Designing an antibody Fv against a DUF2442 domain

How can a binder cover greasy side chains without stranding the charges beside them? That is the problem posed by this site on a DUF2442 domain-containing protein from Pedobacter, where leucines, isoleucines and aromatic rings lie among acids and lysines on strands and loops.

The target sequence is MQSFEITHWGKQILVIPLGKMEFKLYYNDELIASITNQLNAGRSYWSSPNLDASEANLLGSIITSKLY

The starting Fv is VH: EVKLVESGGGLVQPGGSLRLACATSGFTFGDSAMSWVRQPPGKALEWLGFINMKLFKGTTEYSASVKGRFTISRDNSQSSLYLQMNTLRAEDSATYYCARNSEDLFRALLYWGQGTLVTVSA VL: DIVMTQSPSSLAVSAGEKVTMNCKSSQSLLGPFGSKKTLAWYQQKPGQSPKLLIYWDSTRASGVPDRFTGSGSGTDFALTISSVQAEDLAVYYCKQTVSPRTFGGGTKLEIK

A model of the two together, with the target as the first chain:
């Protein structure tokens, strides 16, 4: 498991991958979201139990550009 | 099987000190944040604070009611959580619970110990 | 601190009745960056430790019967028990997970 940081709204967010498709996001040493990448008919989308779909997809795109 | 067992409660005079312990098993202790919660007899639950997991160097947060008087610590090699209580007052009399912050459940307290009773009385 | 206010403080109902208890926060329960679903419900039966019922506002914990439903958002939340059973005798607490974390004062449910 290889953690990394992303920047969102000028803040550093620690990202911990739990596998290929699941990520936990931390800010100020607290979990702020869990997000899951899902592949449906060749399309990638992101979801989270505690974020709106638009925010989950935004954070997912940032994560993808960091990993890709 | 996840198990949390509190100990160290008892009778103490106002102004005194007491150290509670929470022995844990059935999970990787260092990978979990842990909370202390108390409940005075017949009263509501009160969250006291937490200590973060090893990844975040065990940083702590406290409720205003105990900040400066209580200290949460952990010993990851012994899978144990501690609460040092100083300058005890009558209103600190309560059952004290340790609880595991469940990361999968967005910091919900899924696992609780059975509690240990602290009585602060002259 | 965020104040969590529960109502009613107590109620008594007959088995089989539907009950709703409320939890109101002094401010919106949004975490950093707009994180939502920061409310949990706990059940504490007499002489027992609390037990998690609901997390993420409305998701039932494992083993929790379907009669328990969490609802609401923002500042106004509710726990509904669709058909109360004798074993539901307990105090119910809401708790928010925005820092600092706080419990509500509880709602005591009694079965007539």

The prefixes H: and L: mark the binder's heavy and light chains, and unprefixed residues belong to the target. Numbering runs sequentially along each chain and follows no antibody scheme. All structures and binding changes here are computed predictions, not measurements. Each mutant is built from and compared with the incumbent, the best design so far.

1. What is the binding verdict on H:R107Y with L:P32I? Favorable: predicted binding is stronger, and this mutant becomes the incumbent. In CDR-H3, the arginine lies against E30. Tyrosine keeps that contact, reaches L31 and hydrogen-bonds to its backbone, a plausible use for a ring with a polar tip beside a strand. In CDR-L1, isoleucine retains proline's contacts with Y27 and I32 and adds K11, while neighboring L:F33 trades Y27 for E55 and L59. Either substitution could account for the gain.

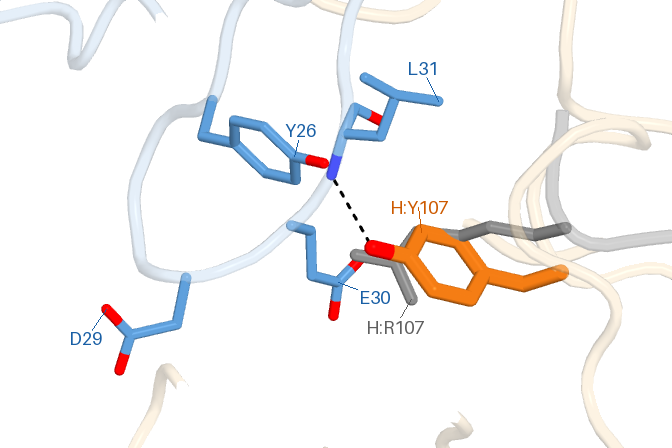
H:R107Y is shown with Y26, D29, E30 and L31, with the old side chain in gray, the new one in orange and target residues in blue. Throughout, dashed lines are the polar contacts of just the one model drawn; the text counts only contacts that most of the models share.

2. Would dropping L:S35K with L:K36V from the panel mean missing a better binder? No, predicted binding declines sharply. In the incumbent's CDR-L1, L:S35 grazes I32, N50 and L51, and L:K36 forms a main-chain hydrogen bond with the backbone of N50. The mutant cannot be placed reliably on the target, so its contacts are unknown. A long lysine may crowd this spot, or branched valine may distort the loop.

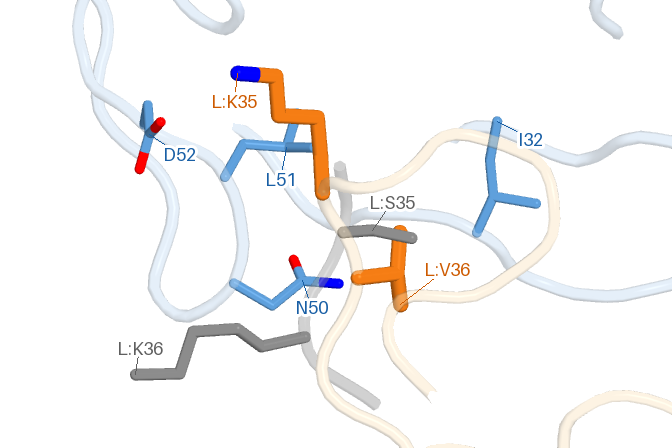
L:S35K and L:K36V are laid onto the earlier design's pose, beside I32, N50, L51 and D52.

3. Is H:Y107R with L:R101P a help, a hindrance or neither? A large hindrance, by prediction. The substitutions remove the tyrosine that bonds to the L31 backbone and the CDR-L3 arginine that forms a salt bridge with E30. No dependable pose emerges. Proline cannot pair with a carboxylate and also constrains its loop, so the pair probably weakens the hold on this strand from both chains.

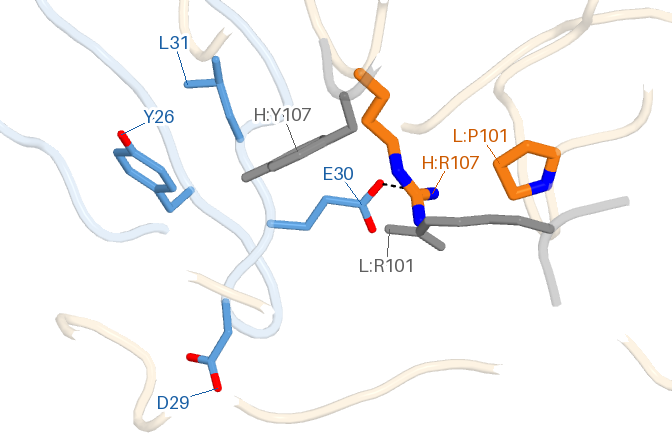
H:Y107R and L:R101P appear with Y26, D29, E30 and L31.

4. Is there any binding benefit from H:N52G with H:F56W? None: the pair is a major predicted liability. In CDR-H2, H:N52 hydrogen-bonds to the D29 backbone, and H:F56 rests against L14, Y26 and D29. The mutant's placement is uncertain. Glycine has no side chain to offer that bond, and tryptophan may be too broad for the phenylalanine's seat.

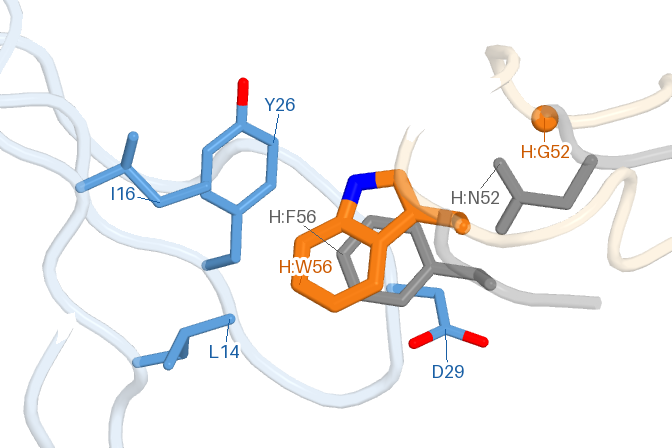
H:F56W and H:N52G appear with L14, I16, Y26 and D29.

5. Does L:F33V with L:K36H leave the target bound more firmly than the incumbent does? No, less firmly in the prediction. L:F33 spreads across H8, W9, K11, I13, I32, E55 and L59, whereas valine reaches only W9 and L51. Histidine at L:36 loses the backbone bond to N50 and merely brushes I32, N50 and L51. H:M53 picks up Y26, but that seems poor compensation for the ring's coverage and the lost bond.

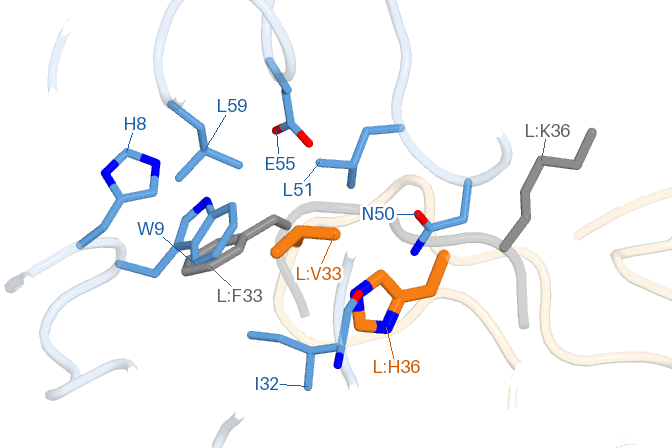
L:F33V and L:K36H appear with H8, W9, I32, N50, L51, E55 and L59.

6. How does binding fare with H:L55V and L:I32L? Unfavorably: it is predicted to weaken. H:L55 in CDR-H2 only skims I16, while L:I32 sits against K11, Y27 and I32. The mutant yields no trustworthy pose, and the old contacts do not readily explain why such conservative substitutions hurt. Both alter branching near the backbone, so shape may matter here as well as greasiness.

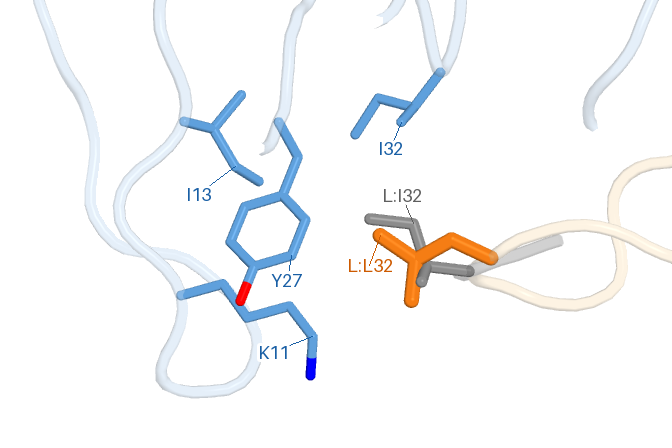
L:I32L appears with K11, I13, Y27 and I32.

7. Would leaving out H:M53K with L:T38Y mean missing a better binder? Yes, it is predicted to bind better and becomes the incumbent. Neither old residue holds a steady contact. The CDR-H2 lysine now lies along Y26 and hydrogen-bonds to it, as suits a hydrocarbon stem ending in an amine. The light-chain tyrosine only grazes I32 and N50. Elsewhere, L:G34 gains a backbone hydrogen bond to E55 and L:W56 reaches N50, while L:F33 loses K11 and L:K36 loses its backbone bond to N50. Lysine offers the more visible explanation, but its effect is not isolated.

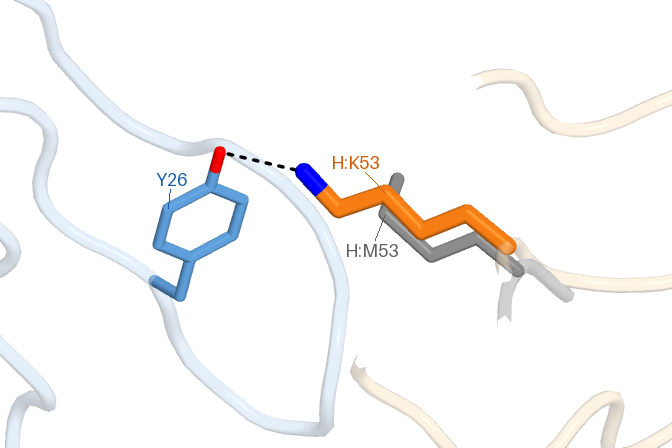
H:M53K appears with Y26.

8. Does H:K53F with L:W56M help binding, hinder it or do neither? It hinders it greatly in the model, and no reliable pose is found. Phenylalanine cannot reproduce lysine's hydrogen bond to Y26. In CDR-L2, flexible methionine replaces the tryptophan that covers P49 and N50. Flat rings often pair well with proline, so either loss could matter.

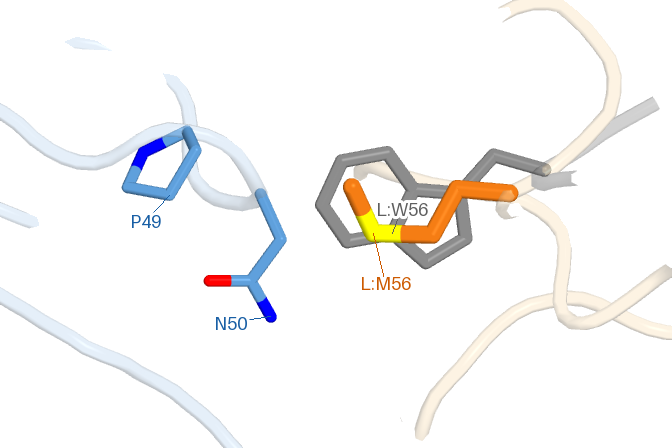
L:W56M appears with P49 and N50.

9. Does binding gain anything from H:Y107H with L:G34R? No, the pair is a predicted liability. Histidine still touches E30 but gives up both the packing against L31 and the bond to its backbone, perhaps because it is shorter than tyrosine. In CDR-L1, arginine loses glycine's backbone bond to E55 and finds no steady partner. L:F33 gains A33 and L51, apparently too little to compensate.

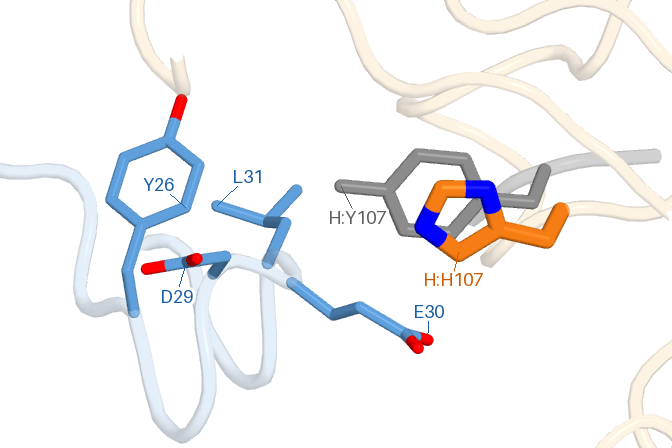
H:Y107H appears with Y26, D29, E30 and L31.

10. Is the target held more firmly with H:F56Y and L:G34S? No, far less firmly by prediction, and the mutant's position is unresolved. Tyrosine adds a hydroxyl to the ring nestled against L14, Y26 and D29, where it may lack room or a partner. Serine replaces the glycine whose backbone bonds to E55. If that bond needs a conformation favored by glycine, both serine and the earlier arginine could disturb it.

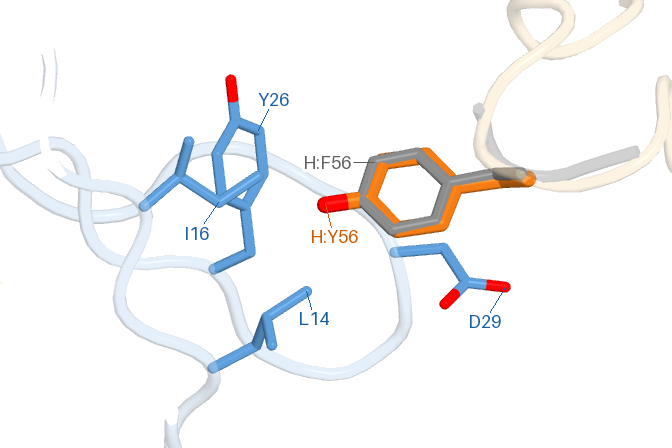
H:F56Y is laid onto the earlier design's pose, beside L14, I16, Y26 and D29.

11. What is the verdict on H:Y107L with L:S35L? Strongly unfavorable: predicted binding is much weaker. Leucine at H:107 could offer a greasy surface to L31, but its side chain cannot hydrogen-bond to the backbone there. L:S35 only brushes N50, yet both of its bulkier replacements occur in much poorer mutants, hinting at limited room. With no convincing pose, both explanations remain tentative.

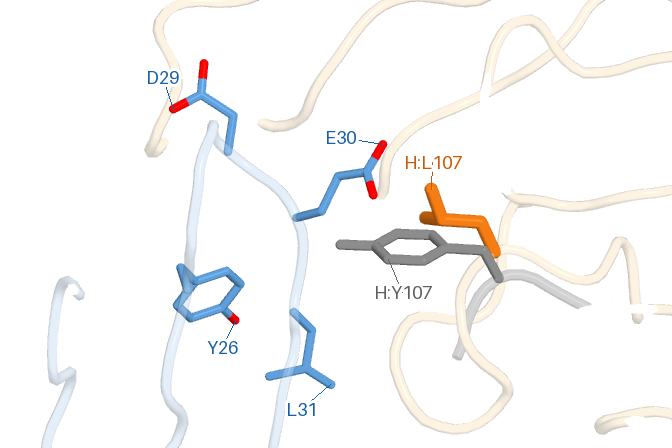
H:Y107L appears with Y26, D29, E30 and L31.

12. Would discarding H:F106W with H:Y107V cost us a better binder? No, predicted binding falls steeply. In CDR-H3, H:F106 contacts L31, I32, A33 and N50. Tryptophan keeps these except I32 and adds S34 and P49, but the valine next door makes no steady contact. The salt bridge from H:D104 to K24 and the backbone bond from L:G34 to E55 also disappear. Wider reach at one position seems unable to offset the lost polar anchors.

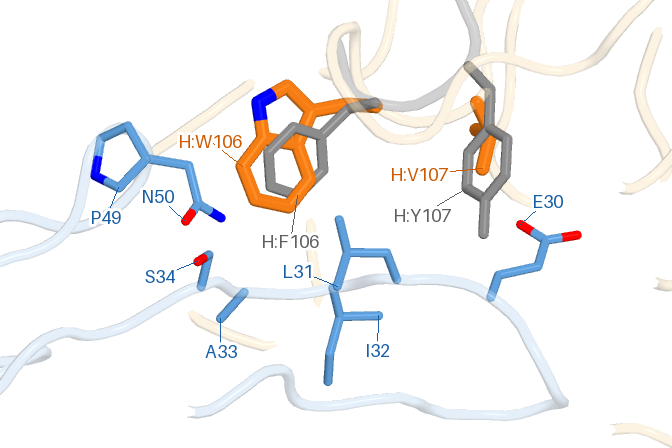
H:F106W and H:Y107V appear with E30, L31, I32, A33, S34, P49 and N50.

13. Is H:Y107R with L:R101Y a help, a hindrance or neither? A predicted hindrance. Arginine at H:107 touches E30 but loses L31 and its backbone bond. Tyrosine at L:101 hardly reaches E30 and cannot replace the salt bridge. The two side chains appear not to be interchangeable, since each does more in its incumbent position.

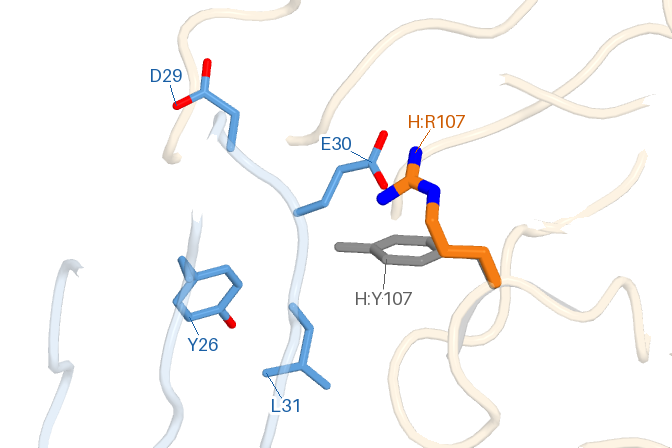
H:Y107R appears with Y26, D29, E30 and L31.

14. Is any benefit expected from H:K53G with L:Y38F? None: predicted binding is far worse, with no credible pose. Glycine removes the side chain that both lies along Y26 and bonds to it. Phenylalanine removes only a hydroxyl from a residue in slight contact with I32 and N50. The lysine looks like the greater loss, although the hydroxyl might support the binder's own structure.

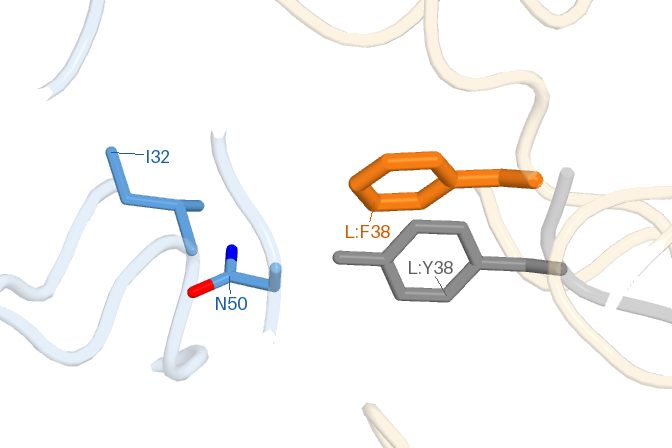
L:Y38F appears with I32 and N50.

15. Does H:F106M with L:I32V bind the target more firmly than the incumbent? Yes, more firmly by prediction, and it takes over as incumbent. Methionine keeps no steady contact where phenylalanine touched L31, I32, A33 and N50. Valine preserves isoleucine's contacts with K11, Y27 and I32. The contacts do not explain the gain. Slimmer side chains may let the loops settle better, but that is conjecture.

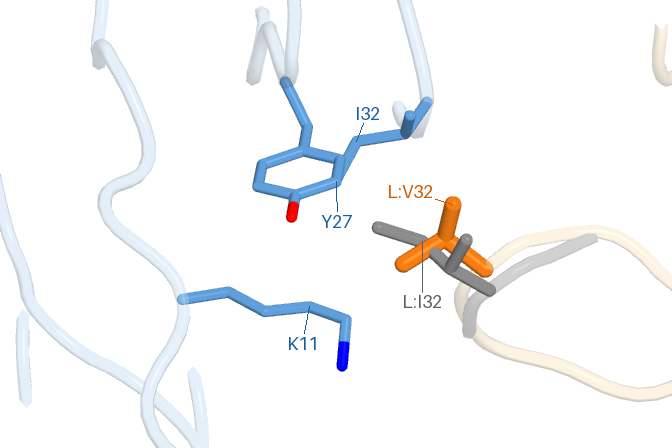
L:I32V appears with K11, Y27 and I32.

16. What is the binding verdict on L:V32I with L:S99R? Indifferent: no real change is predicted, and the incumbent stays. Isoleucine meets K11, Y27 and I32 just as valine does. In CDR-L3, arginine replaces a serine with no steady contact, bonds to the N28 backbone and lies against E30 in a salt bridge. E30 already pairs with L:R101, so another positive charge may add little, or the two substitutions may offset each other.

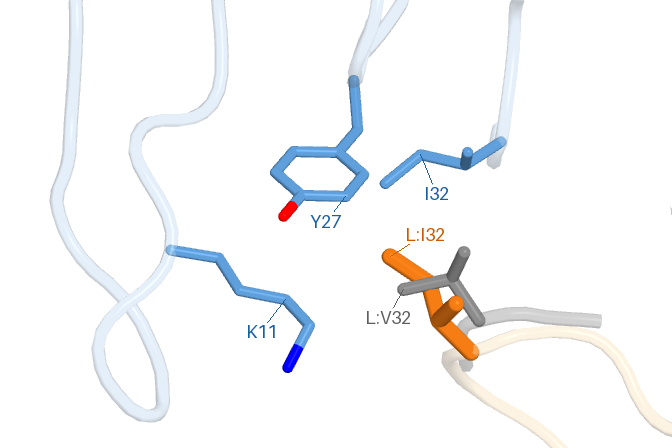
L:V32I appears with K11, Y27 and I32.

The best design overall is mutant 15, which carries H:M53K, H:F106M, H:R107Y, L:P32V and L:T38Y relative to the start. Its predicted binding is far better than that of the starting Fv, and its modelled interface is moderately confident.

Its sequence is VH: EVKLVESGGGLVQPGGSLRLACATSGFTFGDSAMSWVRQPPGKALEWLGFINKKLFKGTTEYSASVKGRFTISRDNSQSSLYLQMNTLRAEDSATYYCARNSEDLMYALLYWGQGTLVTVSA VL: DIVMTQSPSSLAVSAGEKVTMNCKSSQSLLGVFGSKKYLAWYQQKPGQSPKLLIYWDSTRASGVPDRFTGSGSGTDFALTISSVQAEDLAVYYCKQTVSPRTFGGGTKLEIK

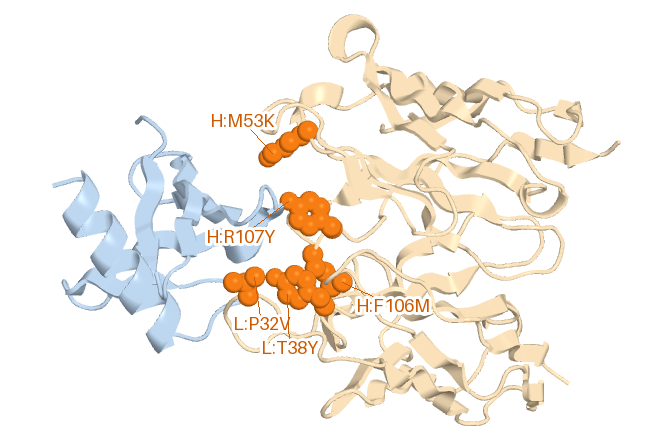
The whole final complex shows the target in pale blue and the binder in pale orange, with side chains that differ from the start as orange spheres.

What, then, does this target want? Because the substitutions come in pairs, each preference is an inference. Along the strands, the predictions favor side chains that combine packing with hydrogen bonding: tyrosine at H:107 for E30 and L31, and lysine at H:53 for Y26. They favor keeping H:N52 for the D29 backbone and complementary charges, with L:R101 facing E30 and H:E103 and H:D104 facing K24.

For the greasy surfaces, they favor phenylalanine at H:56 over L14 and Y26, phenylalanine at L:33 over H8, W9, I13 and I32, and tryptophan at L:56 over P49 and N50. Valine or isoleucine suits L:32 beside Y27, and glycine suits L:34 near E55. H:106 appears not to need a ring.

The predictions disfavor mutants that replace H:Y107 or H:K53, enlarge H:F56, shrink L:F33, add bulk at L:34 or L:35, or remove the charge at L:101. Extra contacts alone do not reliably improve predicted binding.